Nanobody variants against the phosphohistidine phosphatase SixA

Target, SixA from Gammaproteobacteria: MRLWILRHGQAAARAASDAERPLTTAGEAEVRAMSALLGGQPLDGILASPYLRAQQTAALMRSALNFTQDVGTAPWLTPDDEPGDVLRFLSERTEKNLLLVSHQPLVSQLISLLVEGNRTAHYPMPTAALACIDLDFVAAGLGNLAALSVPADLSR

Starting nanobody (VHH): EVQLVESGGGVVQPGGSLRLSCAASGFAIRNTHGYWYRQAAGIERELIAAIKKSGGTLYVDSVKGRFTISRDNSENTMYLQMNSLRAEDTGLYYCATQIHVTPRYQMKYWGQGTLVTVSS

Structure prediction before any mutation:
């Protein structure tokens, strides 16, 4: 499996609830810019947290990549979910190339669990950061970190 | 320079045993996860066993109970003990590891492979 892990774009500070915080205009722009890194890459699925900012991020990615399948909603990709549960759900997937759209702190904890085999490594994931992890077997510590890119990398 | 060199492959009868070695240089094996892969003719390499940095081990179902991965940090060497060998175990056996080249990128390193042939 090639696993892409994307943190949602910049979101508004306030809304009726945290789950309803939408992307800002700058957040939409970051996500569109980062979509180029997946351009020309194979993709078999997009799964996103039910939170609005993750759904909007996934929709922008889907549109930019001309991905024709619907975005799947994964209730196990919210900010407070456990990276161990994400690992368990991923082990049930059959996609060869999968994009997850989720939140801090979960995304950096998940990268740490997959790559290092523990939750203690620090992987900075600013908004719209994109990690690529290669997994021959879905288990803690078996992930190979092939790339971690942030929006600031693209202005160079 | 990072290198992995496999040894210990050969011809063995069904039910026999072999011990593969993976000598590492240019890095300390205790600081990485270690892997054994197997490749049968015309098939992609498959992961068969892993040893985590912490010492925890993992095996695919086809080798569980027959194969044992281990390492000796003082010799900087990883091992695969293969018991109760079957004809379907025939193939090229590769050791592998992954090392941070930068904080954001790991490079995967492979040995050249050692051939195991199980035939009556």
């Amino acid at each position: 499996m090639r696993l892409w892990i994307l943190r949602h774009g910049q979101a508004a500070a306030r809304a009726a609830s945290d789950a309803e915080r939408p992307l800002t205009t700058a957040g939409e722009a970051e996500v569109r810019a980062m979509s180029a890194l997946l351009g020309g890459q194979p993709l078999d699925g997009i799964l996103a947290s039910p939170y609005l900012r993750a759904q909007q991020t996934a929709a922008l990615m889907r549109s930019a990549l001309n991905f024709t399948q619907d975005v799947g909603t994964a209730p196990w990709l919210t900010p407070d979910d456990e990276p161990g549960d994400v690992l368990r759900f991923l082990s049930e997937r059959t996609e060869k190339n999968l994009l997850l759209v989720s939140h801090q702190p979960l995304v950096s904890q998940l990268i740490s669990l997959l790559v290092e085999g523990n939750r203690t490594a620090h992987y900075p994931m600013p908004t719209a950061a994109l990690a690529c992890i290669d997994l021959d077997f879905v288990a803690a510590g078996l992930g190979n970190l092939a790339a971690l890119s942030v929006p600031a990398d693209l202005s160079r | 320079e990072v290198q992995l060199v496999e040894s210990g492959g050969g011809v063995v009868q069904p039910g026999g045993s072999l011990r593969l070695s993976c000598a590492a240089s240019g890095f300390a094996i205790r600081n990485t996860h270690g892997y054994w892969y197997r490749q049968a003719a015309g098939i992609e390499r498959e992961l068969i066993a892993a040893i985590k940095k912490s010492g925890g081990t993992l095996y695919v179902d086809s080798v569980k109970g027959r194969f044992t991965i281990s390492r000796d940090n003082s010799e900087n060497t990883m091992y695969l003990q293969m018991n109760s060998l079957r004809a379907e175990d025939t193939g090229l056996y590769y050791c592998a590891t992954q090392i941070h080249v930068t904080p954001r990128y790991q490079m995967k390193y492979w040995g050249q492979g050692t051939l195991v042939t199980v035939s009556s």

Numbering is sequential along each chain and follows no antibody scheme. The site on SixA runs from a loop (Asp136 to Gly143) into a strand (Asn144 to Leu148), with Val115, Glu116, Tyr123 and Asp153 nearby. The nanobody meets the loop mainly through CDR1, CDR2 and its framework, while CDR3 lies along the strand. All structures and binding outcomes here are computed, with no experiment behind them. Each mutant is made from the current lead, initially the starting design, and compared with it.

1. Gln98Leu changes a CDR3 glutamine that hydrogen-bonds to the backbone of target Gly143 and rests against Asn144. Owing to this substitution, the complex is predicted to weaken, and Gln98 stays. The mutant has no reliable modelled placement, so its contacts are unknown. Leucine cannot hydrogen-bond through its side chain, which may make it a poor neighbour for these polar groups.

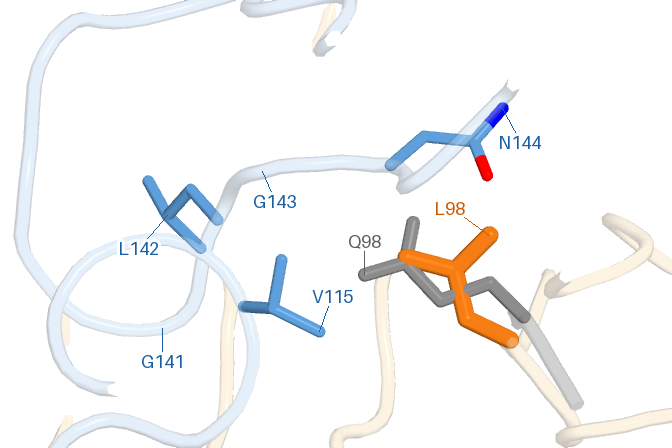
Gln98Leu, with the old side chain in gray, the new one in orange, and target residues including Gly143 and Asn144 in blue. Dashes in these pictures mark polar contacts in a single prediction; only those that persist from model to model count as bonds in the text.

2. Ala50Leu enlarges a CDR2 residue that only grazes target Leu142. Given this leucine, the nanobody is expected to bind worse, so alanine is kept. The bound arrangement is uncertain. One possibility is that the space beside Leu142 is too small for a branched side chain.

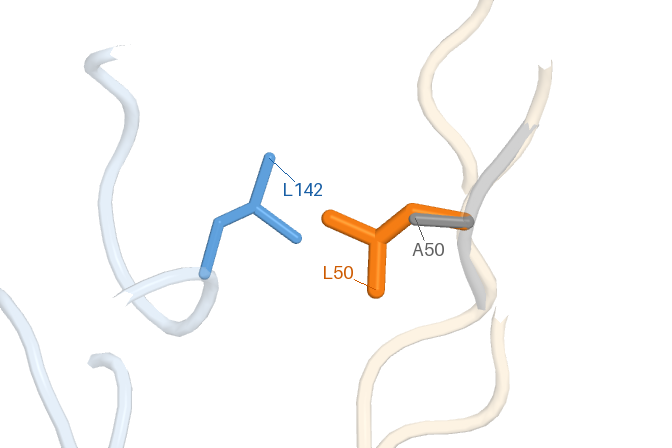
Ala50Leu beside target Leu142, overlaid on the current lead's pose.

3. Leu58Asn replaces a CDR2 leucine lying against target Phe137 and Leu142. By prediction, it makes the nanobody a looser binder than the current lead, and it is dropped. No new contacts can be assigned with confidence. Both target residues are hydrophobic, and a polar amide would probably give up water there for little in return.

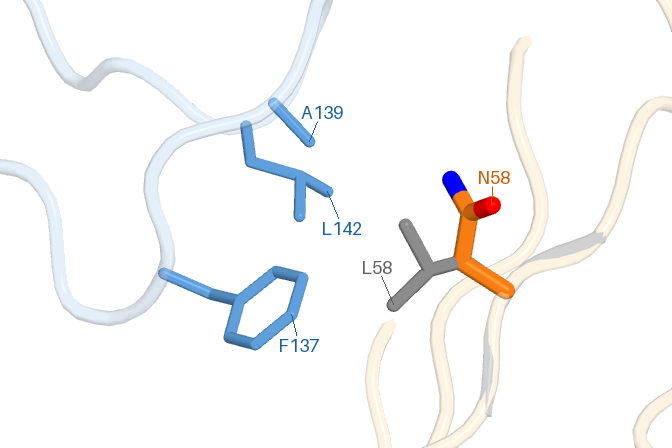
Leu58Asn superposed on the current lead, with target Phe137, Ala139 and Leu142.

4. Arg104Glu reverses a charge in CDR3. The arginine forms a salt bridge with target Asp153, leans on Leu148 and shares a backbone-to-backbone hydrogen bond with that leucine. There is reason to expect weaker binding, and Arg104 remains. Although the mutant cannot be placed reliably, a carboxylate here would forfeit the salt bridge and could repel Asp153.

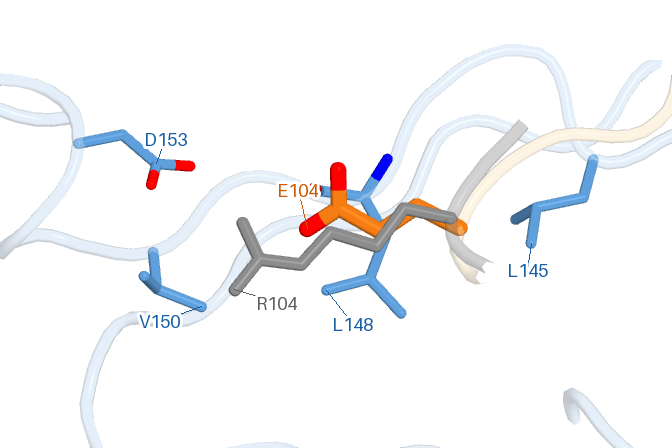
Arg104Glu in the current lead's pose, near target Leu148, Val150 and Asp153.

5. His100Asn alters a CDR3 histidine that hydrogen-bonds to target Glu116 and Tyr123 and also presses against the tyrosine. The predicted affinity comes out behind that of the current lead, which stands. The mutant's binding geometry is unresolved. Asparagine offers similar hydrogen-bonding groups, but it may be too short to serve both partners, and it has no ring to set against Tyr123.

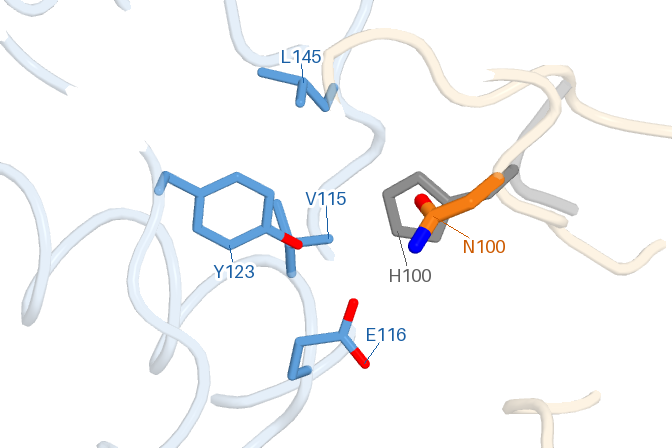
His100Asn with target Val115, Glu116, Tyr123 and Leu145.

6. Tyr105Gly removes a CDR3 side chain that covers target Ala146. With this substitution the modelled complex weakens, so tyrosine is retained. No trustworthy bound structure emerges. Lost cover over the strand is a plausible cause, and glycine may also loosen a segment whose residues on either side pair with the target backbone.

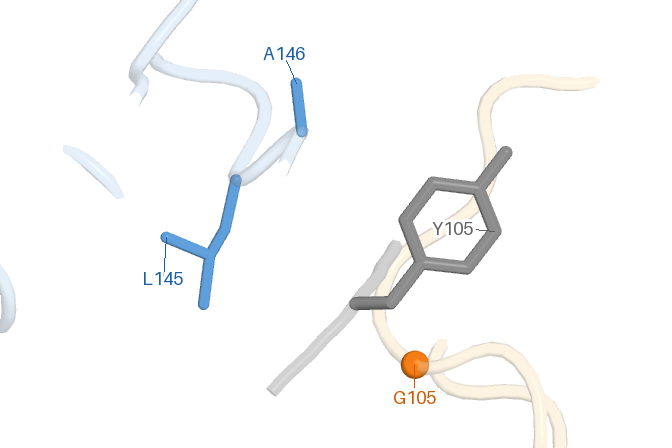
Tyr105Gly overlaid on the current lead, beside target Leu145 and Ala146.

7. Leu58Pro returns to the leucine that contacts target Phe137 and Leu142. If the nanobody is given proline here, it is predicted to bind worse, and the current lead is unchanged. Where the mutant sits is unclear. Proline is nonpolar, but it reaches less far and lacks a backbone NH, so it may cover the patch poorly or distort the nanobody locally.

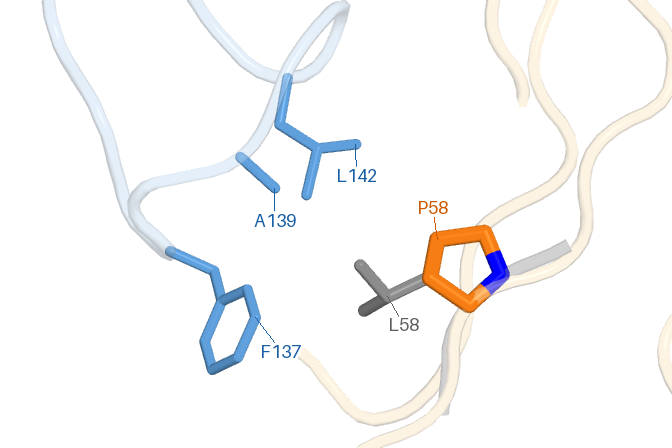
Leu58Pro laid onto the current lead's pose, with target Phe137, Ala139 and Leu142.

8. Lys108Asn shortens and neutralizes a CDR3 residue that forms a salt bridge with target Asp136. The substitution is expected to make a looser binder and is not kept. There is no dependable structure to inspect. Loss of positive charge near Asp136 may contribute, though this mutant cannot separate the salt bridge from other effects on CDR3.

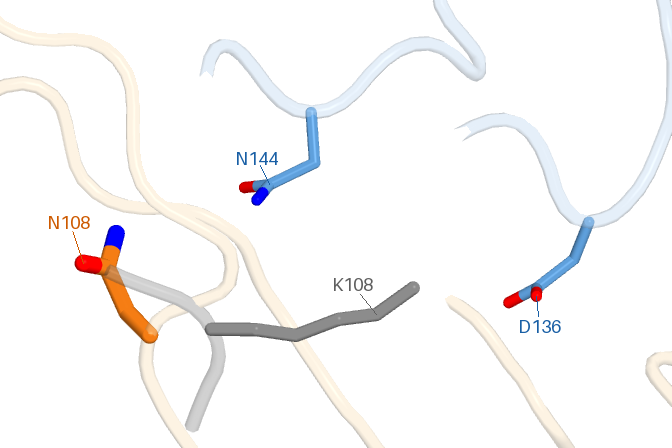
Lys108Asn superposed on the current lead, near target Asp136 and Asn144.

9. Arg104Gly strips away the side chain that meets target Leu148 and Asp153. The computation gives reason to expect weaker binding, so arginine stays. The new contacts are undetermined. Glycine brings no negative charge, which suggests that losing the arginine is costly even without repulsion, perhaps compounded by a more flexible backbone.

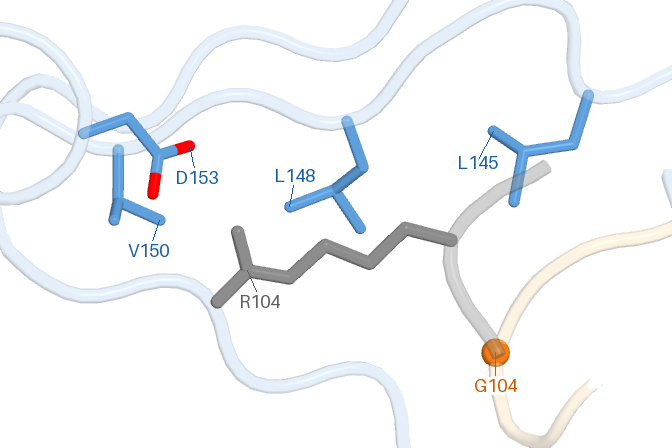
Arg104Gly in the current lead's pose, with target Leu148, Val150 and Asp153.

10. Leu58Phe puts an aromatic ring where leucine touches target Phe137 and Leu142. The predicted affinity comes out far ahead, and this mutant becomes the current lead. Phe58 contacts the same residues, while nanobody Leu47 gains a contact with target Asp136. Since the partners at position 58 are unchanged, the benefit probably lies in fit, with a broad, flat ring covering the hydrophobic patch more fully.

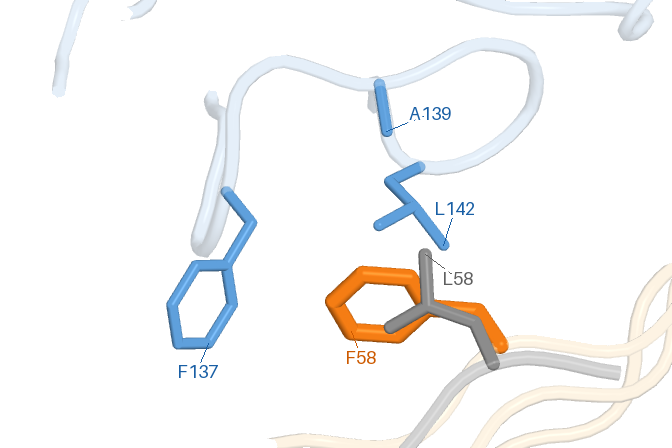
Leu58Phe with target Phe137, Ala139 and Leu142.

11. Tyr105Asn exchanges the ring over target Ala146 for a small amide. Owing to the exchange, the computed complex weakens, and Tyr105 is kept. Asn105 only brushes target Leu145 and Ala146, and nanobody Arg104 loses a contact that it makes with target Val150 in the current lead. Together with the glycine mutant, this suggests that a large side chain here covers the strand and helps seat the adjoining part of CDR3.

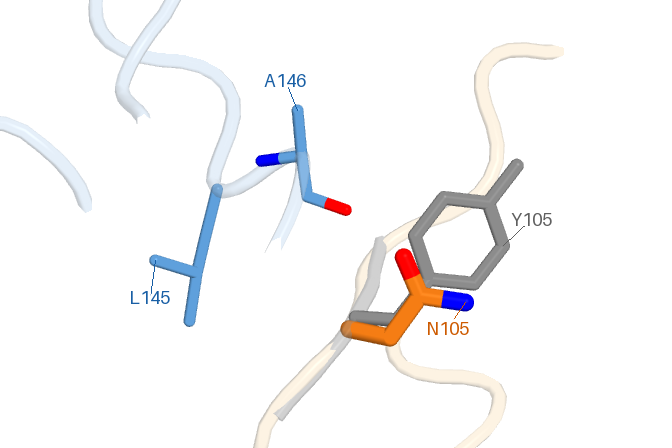
Tyr105Asn beside target Leu145 and Ala146.

12. Gln106Ser shortens a CDR3 residue that lies against target Leu145 and hydrogen-bonds to its backbone through both main chain and side chain. Given serine, the nanobody is expected to bind far worse, so glutamine remains. The mutant has no well-defined position on the target. Serine could in principle keep the main-chain bond, but it probably lacks the reach for glutamine's side-chain contacts.

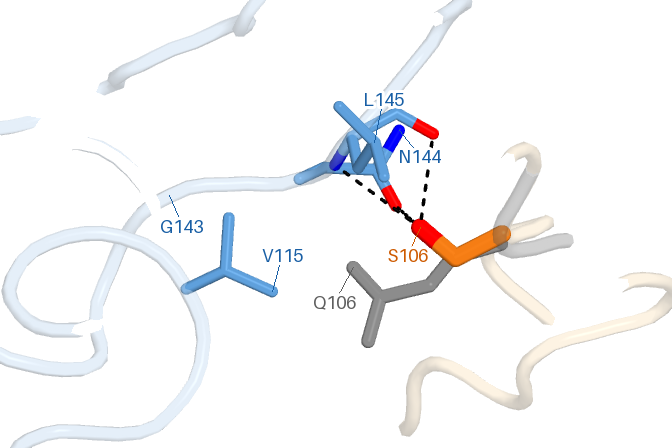
Gln106Ser with target Val115, Gly143, Asn144 and Leu145.

13. Arg104Asn places a neutral amide where arginine pairs with the backbone of target Leu148, touches Leu148 and Val150, and bridges to Asp153. The predicted result is a far looser binder, and the current lead stands. Again the complex cannot be modelled with confidence. Acidic, minimal and neutral polar replacements all fall behind, which points to a need for arginine's length, its charge or both.

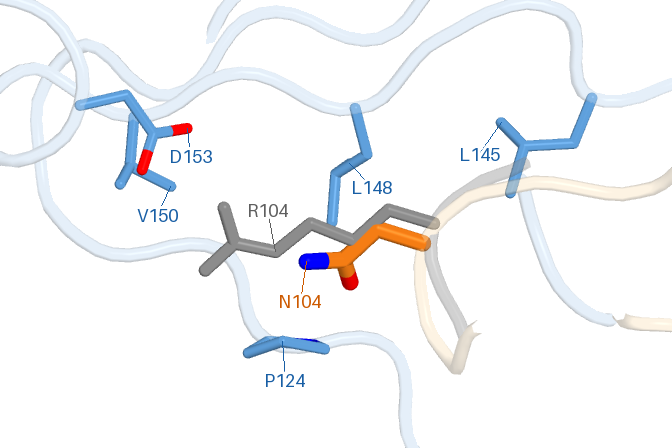
Arg104Asn near target Leu145, Leu148, Val150 and Asp153.

14. Gln98Asn takes one methylene out of the residue that bonds to the backbone of target Gly143 and contacts Asn144. There is reason to expect stronger binding, and the current lead now carries Leu58Phe+Gln98Asn. Asn98 still rests on Asn144, but the Gly143 hydrogen bond is gone, as is the salt bridge from nanobody Lys108 to target Asp136. These contacts do not explain the gain.

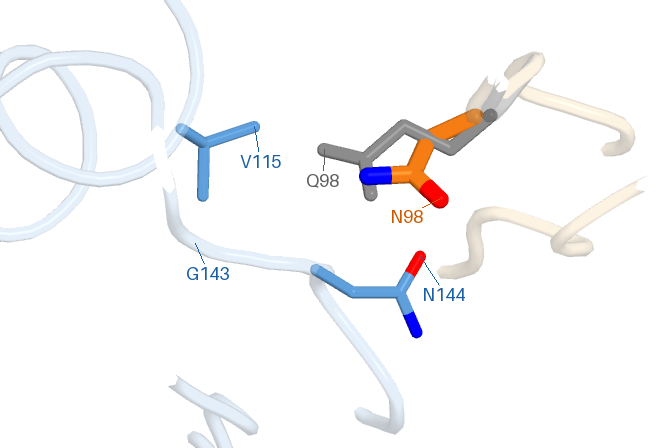
Gln98Asn with target Val115, Gly143 and Asn144.

15. Phe58His swaps the ring that, in the current lead, lies against target Phe137, Ala139 and Leu142. The computed affinity comes out far behind, and Phe58 stays. Histidine still meets Phe137 and Leu142 but no longer reaches Ala139. Aromatic character alone appears insufficient: the smaller, more polar ring probably suits this hydrophobic patch poorly, in line with the asparagine mutant.

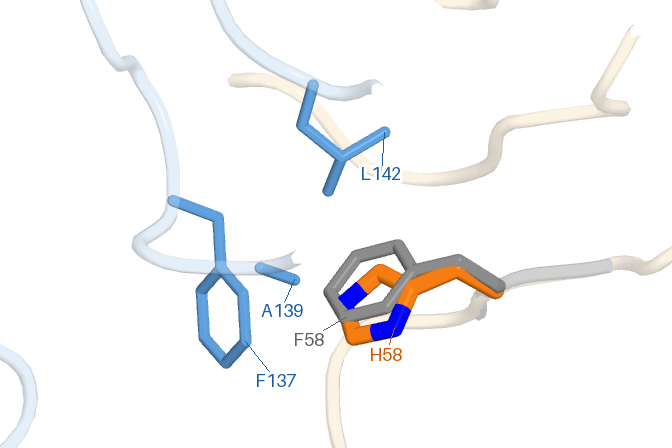
Phe58His beside target Phe137, Ala139 and Leu142.

16. Lys52Leu replaces a CDR2 lysine that hydrogen-bonds to the backbone of target Ala140. Owing to this substitution, the complex is predicted to strengthen, and Leu52 joins the current lead. The leucine settles against target Gly141, while the Ala140 bond disappears and nanobody Phe58 loses touch with target Ala139. Glycine leaves its backbone accessible, and covering it with a nonpolar group may be worth more than a hydrogen bond from a flexible, well-hydrated lysine.

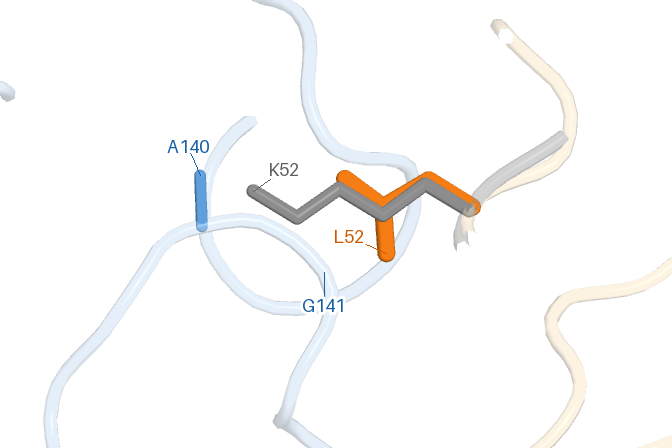
Lys52Leu with target Ala140 and Gly141.

17. Asn98Tyr enlarges a residue that, in the current lead, both touches and hydrogen-bonds to target Asn144. Given tyrosine, the nanobody is expected to bind about as well as before, and Asn98 is kept. Tyr98 lies against target Gly143 and Asn144 without that hydrogen bond. Asn144 also gains a hydrogen bond from the backbone of nanobody Gln106 and a contact with nanobody Lys108. The gains may offset the loss, and the room for tyrosine suggests that bulk alone does not explain the leucine result.

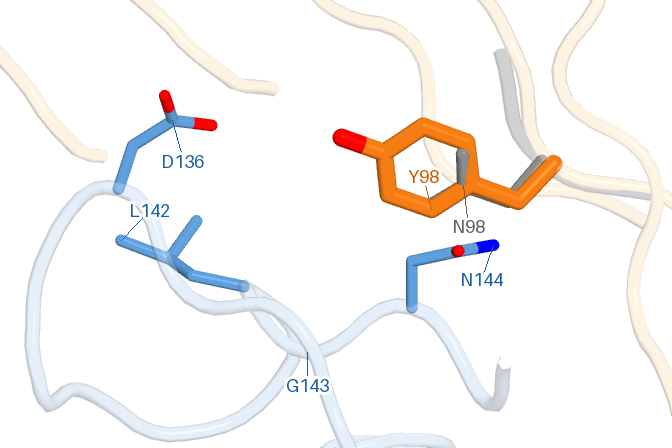
Asn98Tyr with target Asp136, Leu142, Gly143 and Asn144.

The best design overall carries Lys52Leu+Leu58Phe+Gln98Asn. It is predicted to bind far better than the starting nanobody, and its interface is modelled with confidence.

Final sequence: EVQLVESGGGVVQPGGSLRLSCAASGFAIRNTHGYWYRQAAGIERELIAAILKSGGTFYVDSVKGRFTISRDNSENTMYLQMNSLRAEDTGLYYCATNIHVTPRYQMKYWGQGTLVTVSS

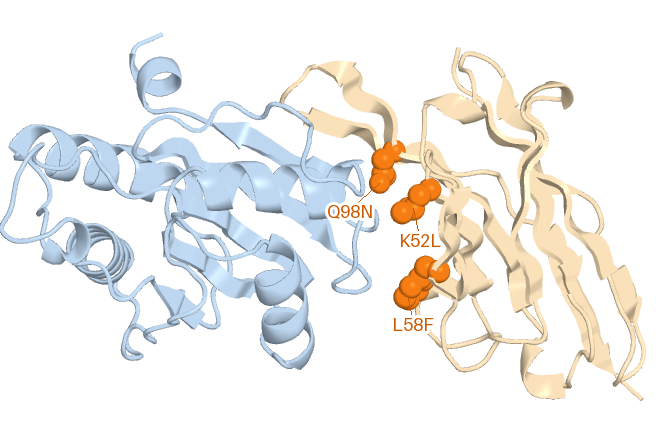
The whole final complex, with SixA in pale blue, the nanobody in pale orange, and the side chains of Leu52, Phe58 and Asn98 as orange spheres.

Against SixA, the predictions favor hydrophobic cover for the target loop. The largest gain comes from phenylalanine at nanobody position 58, facing target Phe137 and Leu142, with framework Leu47 and Val60 on the same patch. At position 52, leucine against target Gly141 is preferred to lysine. At position 98, beside target Asn144, asparagine and tyrosine do about equally well, ahead of glutamine and then leucine, so a polar group may matter more than size.

Along the strand, the predictions favor a CDR3 that pairs with the backbone of target Leu145 and Leu148 and keeps its large side chains: Arg104 toward target Asp153, Tyr105 over Ala146, and Gln106 on Leu145. Nanobody His100 is best retained for target Glu116 and Tyr123. Lys108 is preferred to asparagine in the starting design, although its salt bridge is absent from the final one. Nanobody His33, Tyr35, Tyr37 and Lys53 supply further polar contacts whose importance is untested.

The changes to avoid, on these predictions, are small polar residues or proline at nanobody position 58, leucine at 50 or 98, loss of the arginine at 104, and smaller side chains at 100, 105 and 106.